# Mutating a nanobody against a bacterial cupin

The target was a cupin superfamily protein from Gammaproteobacteria: MDKILVEHHASPAKLEVIGVYDWPIWTRDVSTFPWHYEKREVCYFLEGEAIVTPDGGEPVTLGRGDFVTFPAGLSCTWDIRAPVRKHYDLG

The starting binder was a nanobody of 116 residues: EVQLQASGGGLVQAGGSLRLSCAASRSTFSSYLMGWYRQAPGKQRELVASIFRGGYTYYPDSVKGRFAISRDNAENTVYLQMNSLKPEDTAVYYCNTMTYDGSDFWGQGTQVTVSS

Folding the sequences together gives this model.
Amino acid sequence: MDKILVEHHASPAKLEVIGVYDWPIWTRDVSTFPWHYEKREVCYFLEGEAIVTPDGGEPVTLGRGDFVTFPAGLSCTWDIRAPVRKHYDLG
Amino acid sequence: EVQLQASGGGLVQAGGSLRLSCAASRSTFSSYLMGWYRQAPGKQRELVASIFRGGYTYYPDSVKGRFAISRDNAENTVYLQMNSLKPEDTAVYYCNTMTYDGSDFWGQGTQVTVSS
Repeated sequence: MDKILVEHHASPAKLEVIGVYDWPIWTRDVSTFPWHYEKREVCYFLEGEAIVTPDGGEPVTLGRGDFVTFPAGLSCTWDIRAPVRKHYDLG
Repeated sequence: EVQLQASGGGLVQAGGSLRLSCAASRSTFSSYLMGWYRQAPGKQRELVASIFRGGYTYYPDSVKGRFAISRDNAENTVYLQMNSLKPEDTAVYYCNTMTYDGSDFWGQGTQVTVSS
């Protein structure tokens, strides 16, 4: 079973080595929407708060400082509670 | 600057069918998610169908089994086949597309009226 992987307060050294700040930006205002990950996505949250609930799974709260991996094939519902800004990379 | 043109609405008797279409007429972008929403008077806009670039679809329970979404990626066009229509389906229907960066674009609405 593929899970959302979350690293809260990701190390600045790790982020620099990976080059996270060179990745494109994703932004989304307060909203609720279904989502399906056709490819794995790795992202780093700069601002905001979102609750992401996998279909049939437990909700995950994500926010500033979280380094997150969404597995390929995941279906979920996003509930953005405060406007989100994040870097993202698709695998 | 994506321009969306929705069509196919109209008046139909309960139990009937309609097919909506929506084309992105000046697009060089690759849409990731396309969908249809509806809004009845005095109600909030609600999602009725979504389709992702790879073909994965989503429907809320209120329309599941009655509505079918499809897309033609070569023509940047999304379709909504609506079957077994009920008076409760009466609404203005809007198409929407979202790019990978989270930007979304809306089309003009098309009126669907289902008479009893």

The site lay mostly on the target's strands, where the rings of W26, F33, P34, W35, H36 and Y88 mixed with charged R28 and E41, while a loop supplied acidic E38. Numbering here is sequential along each chain and follows no antibody scheme. All structures and binding outcomes below were predicted by computer, and none was measured.

In each round, a script made one mutation in the current lead, the best design so far. The first lead was the starting nanobody, which could not be placed reliably on the target.

## Round 1: G to R at position 54

Binder G54 sat in CDR2, the second binding loop, with no contacts yet assignable. With arginine there, the binder was predicted to underperform the current lead. Its placement was still uncertain, so contacts could not explain the result.

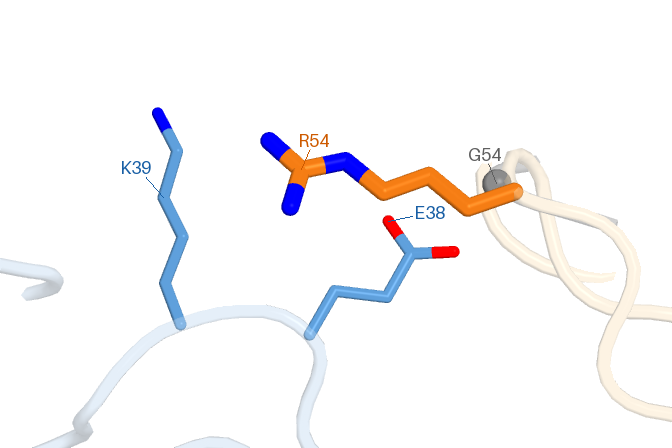
G to R at position 54, with the old residue in gray, the new one in orange, and target E38 and K39 in blue. These views use one predicted model apiece and draw its polar contacts as dashes; some don't hold up in repeat predictions, and the text doesn't count them.

## Round 2: G to M at position 102

Methionine replaced binder G102 in CDR3, another glycine with unknown partners. The predicted effect was reduced target engagement. Neither design settled into a trustworthy pose, leaving the cause open, and the starting sequence remained the lead.

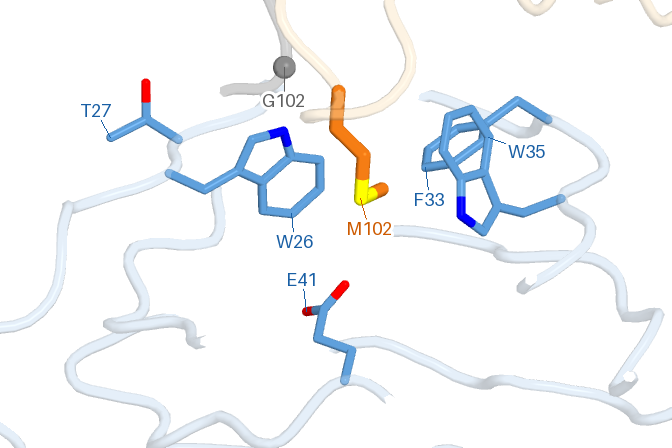
G to M at position 102, with target W26, T27, F33, W35 and E41.

## Round 3: G to V at position 54

Binder G54, still without defined contacts, next became valine. Introducing this branched side chain lowered the predicted affinity, and the pose stayed unresolved. Since arginine had also fallen short, the loop may have needed glycine's small size or flexibility.

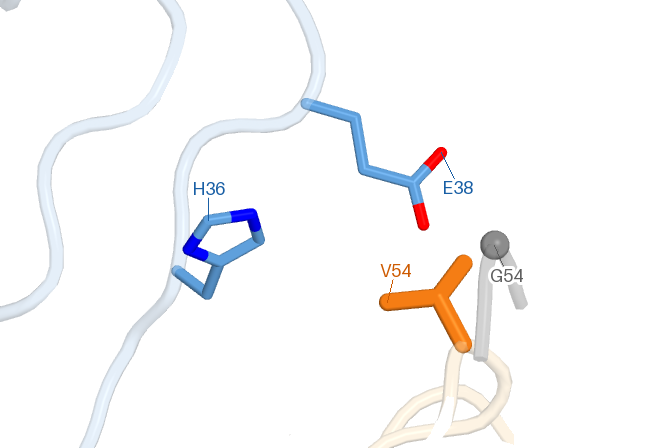
G to V at position 54, shown with target H36 and E38.

## Round 4: T to R at position 99

Binder T99 in CDR3 had no assignable contacts either. Taken on its own, the mutation to arginine appeared to favor binding in the prediction, and it was carried forward.

The nanobody now had a credible pose, although R99 only grazed target W35. So little contact could hardly explain the gain, which may have come through the shape of the loop.

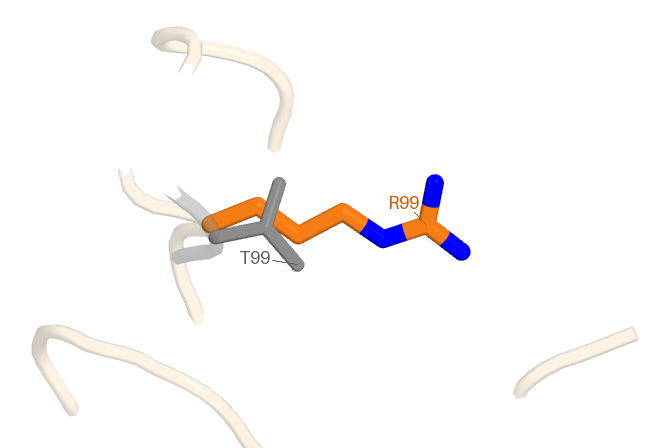
T to R at position 99, with no target residue near enough to draw.

## Round 5: L to M at position 33

Binder L33 in CDR1 rested against target W35. In a word, the prediction for methionine was worse, so leucine stayed. M33 still met W35, but binder Y100 lost its packing against target E41 and Y88. The longer, unbranched side chain may have shifted how CDR3 was seated.

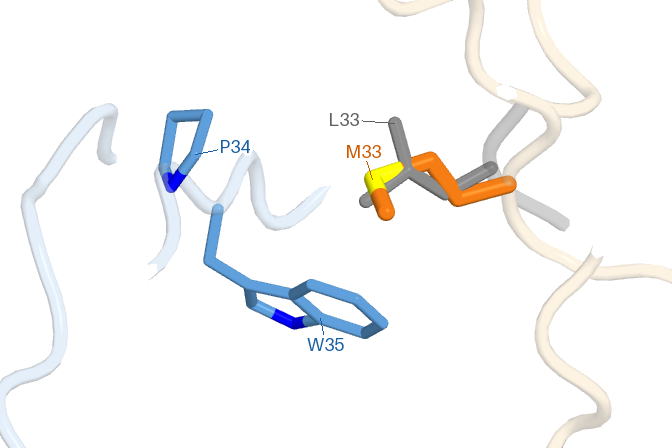
L to M at position 33, beside target P34 and W35.

## Round 6: Y to L at position 32

Binder Y32 lay against target W35 and E38 and hydrogen-bonded to the backbone of H36. Between the leucine variant and the current lead, the predicted advantage went to the lead by a wide margin. The variant could no longer be placed reliably, plausibly because leucine offered neither a flat ring nor a hydroxyl.

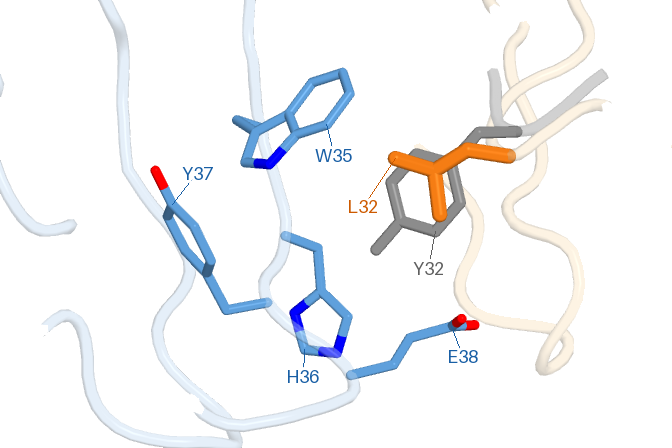
Y to L at position 32, with target W35, H36, Y37 and E38.

## Round 7: D to S at position 101

Binder D101 in CDR3 shared a backbone-to-backbone hydrogen bond with target T27. The serine variant was predicted to underperform the current lead.

S101 bonded to the backbone of target I25 instead. Binder M98 also came off target W35, and binder D104 lost its salt bridge to target R28, suggesting that aspartate had helped keep the loop aligned.

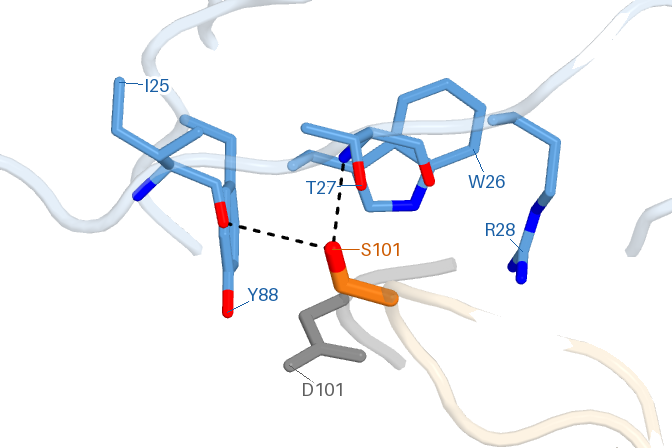
D to S at position 101, with target I25, W26, T27, R28 and Y88.

## Round 8: D to M at position 101

Binder D101, with its backbone bond to target T27, was then changed to methionine. Modelled engagement fell sharply relative to the current lead, and no dependable pose remained. As with serine, the likely lesson was that a side chain can matter to loop shape even when the backbone makes the contact.

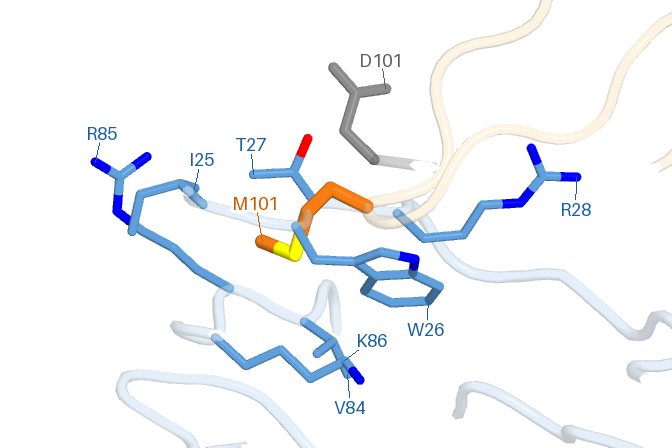
D to M at position 101, with the variant laid onto the earlier design's pose near target I25 to R28 and V84 to K86.

## Round 9: S to K at position 103

Binder S103 in CDR3 had no consistent contact with the target. Introducing lysine greatly raised the predicted affinity, and K103 joined R99 in the current lead.

The lysine only brushed target T27, so direct contacts did not account for the size of the gain. A change in the loop's charge balance or preferred shape was one possibility.

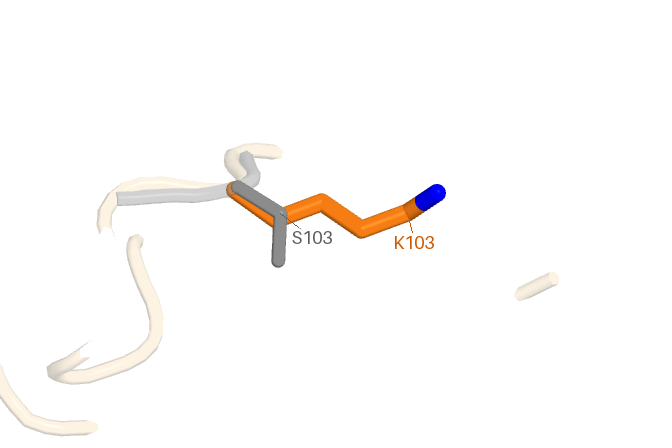
S to K at position 103, with no target residue close enough to show.

## Round 10: Y to V at position 58

Binder Y58 in CDR2 leaned on target P34. By itself, the mutation to valine was predicted to favor binding, and it entered the current lead alongside R99 and K103. V58 touched the same proline. Perhaps a compact nonpolar group fitted that small ring more comfortably, though the contacts alone did not distinguish the two.

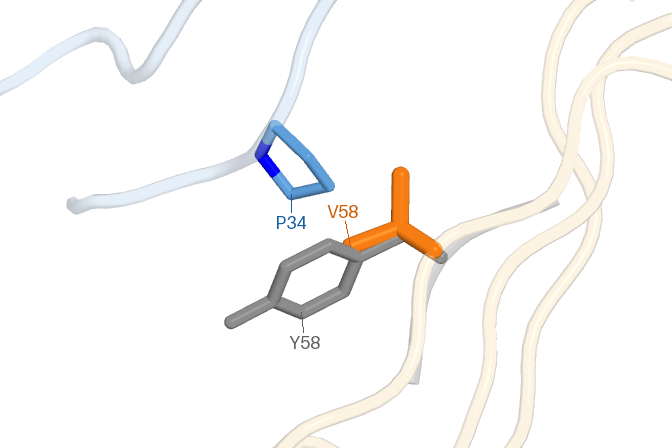
Y to V at position 58, next to target P34.

## Round 11: D to H at position 104

Binder D104 in CDR3 formed a salt bridge with target R28. The short verdict on histidine was far worse predicted binding. The variant had no reliable pose, probably because a mostly neutral ring could not replace the negative charge that had paired with the arginine.

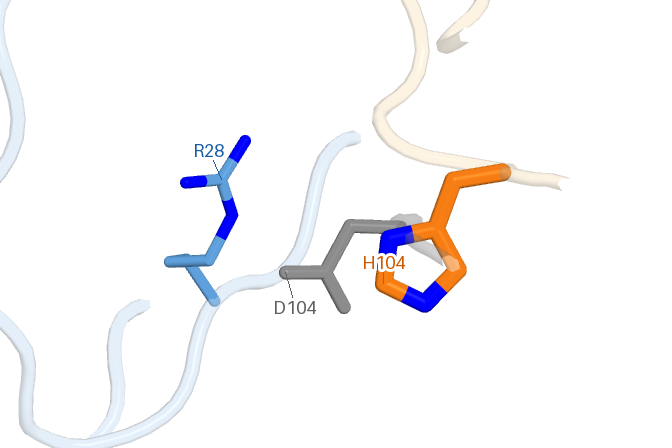
D to H at position 104, shown with target R28.

## Round 12: T to L at position 28

Binder T28 in CDR1 made no lasting contact with the target. Leucine versus the current lead came out as roughly a tie in predicted binding, so threonine was kept. L28 found no stable partner either, as expected for a position outside the interface.

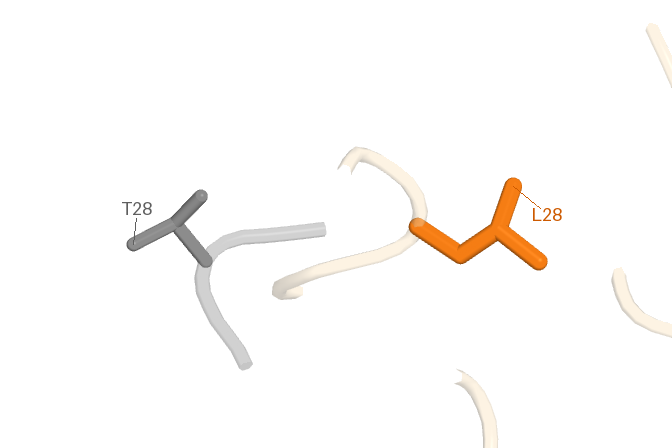
T to L at position 28, with the old binder laid onto the new pose and no target residue near enough to draw.

## Round 13: Y to P at position 32

Binder Y32 now packed against target W35 and E38 and hydrogen-bonded to the backbones of H36 and E38. With proline, the binder was predicted to fall far behind the current lead.

P32 kept only the W35 contact. Binder Y56 lost its packing on target S75, and binder Y100 lost its hold on target W26 and W35. Together with the leucine result, this suggested that tyrosine's ring and hydroxyl steadied the wider interface.

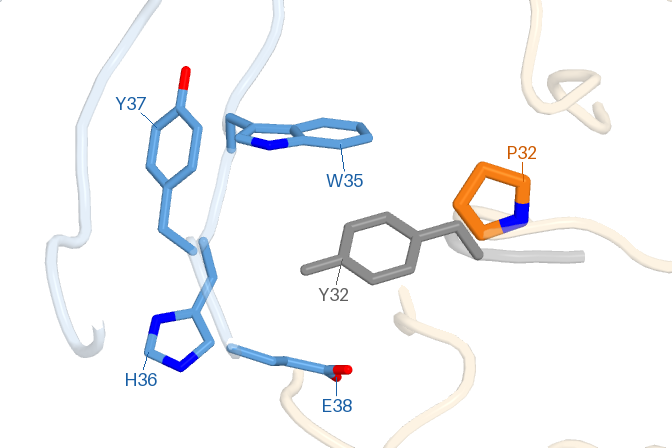
Y to P at position 32, with target W35, H36, Y37 and E38.

## Round 14: Y to H at position 100

Binder Y100 in CDR3 nestled among target W35, E41, Y88 and L90, hydrogen-bonding to E41 and, through its own backbone, to W26. The computed effect of histidine was a large reduction in engagement.

H100 retained the backbone bond and the packing on W35 and L90, but no longer engaged E41 or Y88. The smaller ring probably lacked the reach of tyrosine and its hydroxyl.

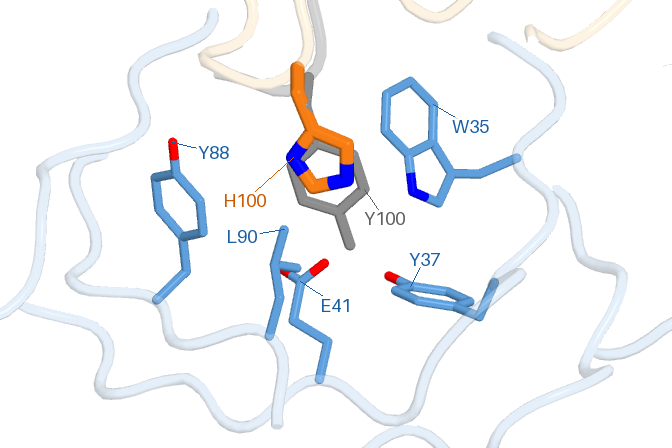
Y to H at position 100, among target W35, Y37, E41, Y88 and L90.

## Round 15: G to P at position 54

In the current lead, the backbone of binder G54 hydrogen-bonded to target E38. Introducing proline steeply lowered the predicted affinity.

P54, which had no backbone NH to donate, merely pressed against E38. Binder F52 gained contact with target P34, while binder Y32 lost its packing on E38. All the replacements tried here had fared worse, suggesting that this turn suited a small, flexible glycine.

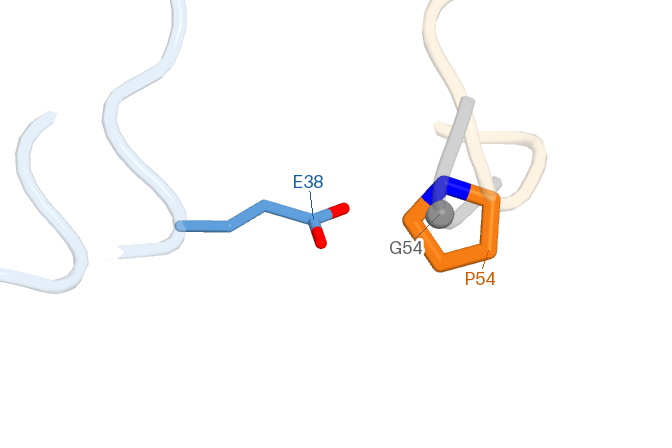
G to P at position 54, beside target E38.

## Round 16: D to N at position 104

Binder D104, the salt-bridge partner of target R28, became asparagine. This mutation alone appeared to strongly disfavor binding in the model.

N104 held no consistent target contact. Binder M98 also left target F33, and binder G102 lost its backbone bond to R28. Asparagine kept nearly the same shape, so this result and the histidine one pointed to the importance of negative charge.

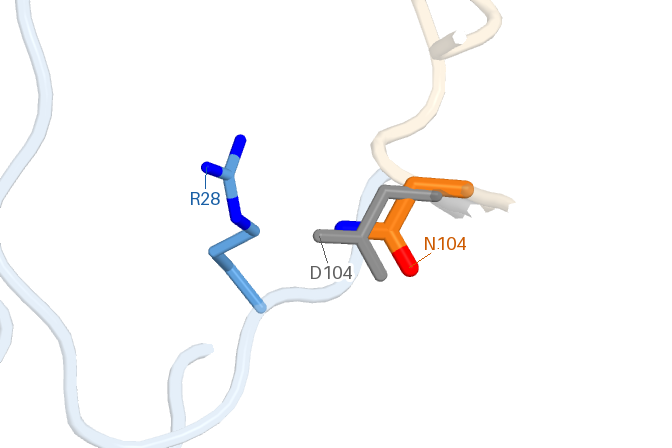
D to N at position 104, shown with target R28.

## Round 17: S to R at position 50

Binder S50 in CDR2 only just reached target P34. Summed up briefly, the prediction for arginine was much worse. The variant could not be placed with confidence, perhaps because there was no room for a long, charged side chain.

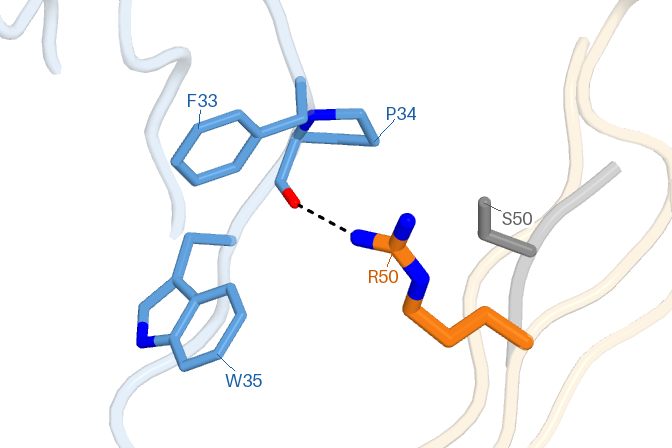
S to R at position 50, with target F33, P34 and W35.

## Round 18: S to D at position 50

Aspartate next replaced binder S50 at its glancing contact with target P34. In this matchup, the current lead held a large predicted advantage, and the variant's pose was again uncertain. With both signs of charge faring badly, a likely cause was the cost of burying a larger, charged group beside the nonpolar proline.

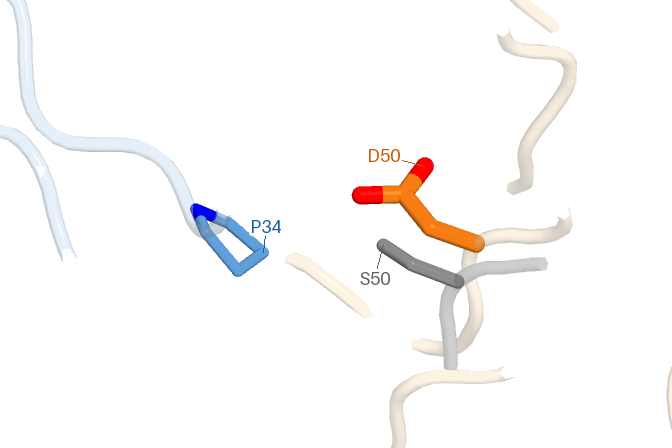
S to D at position 50, next to target P34.

## Round 19: Y to R at position 56

Binder Y56 in CDR2 lay against target H36 and S75 and hydrogen-bonded to S75. The arginine variant was predicted to underperform the current lead by a long way.

R56 packed against and hydrogen-bonded to H36 but gave up S75. Binder D104 gained packing on target R28, while binder Y32 and G54 lost their links to target E38. The tyrosine ring may have braced this side of the interface in a way flexible arginine could not.

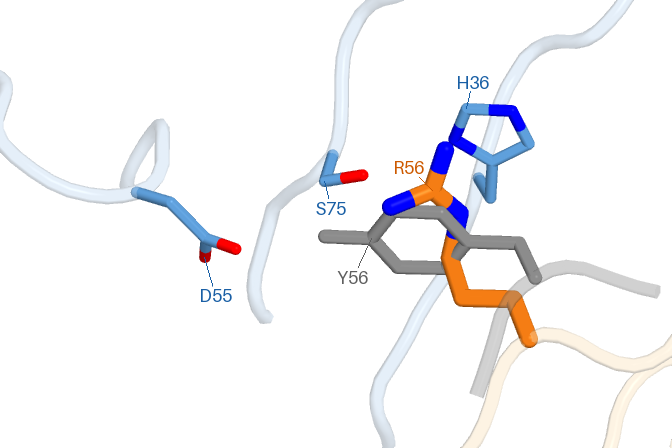
Y to R at position 56, with target H36, D55 and S75.

## The final design

The best design overall was the lead from round 10: EVQLQASGGGLVQAGGSLRLSCAASRSTFSSYLMGWYRQAPGKQRELVASIFRGGYTVYPDSVKGRFAISRDNAENTVYLQMNSLKPEDTAVYYCNTMRYDGKDFWGQGTQVTVSS

It carried Y to V at position 58, T to R at position 99 and S to K at position 103. Its predicted binding was far better than the starting nanobody's, and its interface was modelled with confidence.

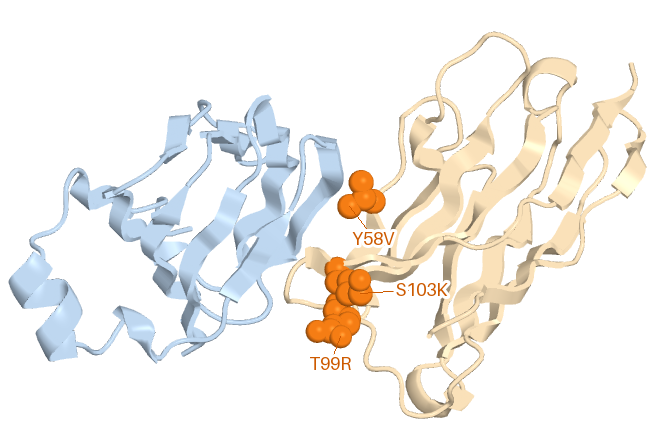
The whole final complex, with the target in pale blue, the binder in pale orange and the side chains that differ from the start as orange spheres.

## What this target wants from a binder

The predictions favored aromatic and nonpolar side chains around target W35, supplied by binder Y32, L33, F52, M98 and Y100. Tyrosine, able both to pack and to hydrogen-bond, was strongly preferred over the alternatives tried at binder positions 32, 56 and 100. Against target P34, which binder framework residue L47 also touched, compact valine was preferred at position 58.

Complementary charges accompanied this packing. Binder D104 paired with target R28, and binder R53, which was never varied, paired with target E38. The backbones of binder G54, D101 and G102 bonded to target E38, T27 and R28, respectively, and every substitution tried at those positions lowered predicted binding. Arginine at 99 and lysine at 103 were favored despite making little contact, for reasons that remained unclear.

The predictions argued against neutralizing binder D104, putting either charge in place of the small serine at 50, or swapping L33 even for methionine. They favored keeping the tyrosines at 32, 56 and 100, the aspartate at 101 and the glycines at 54 and 102.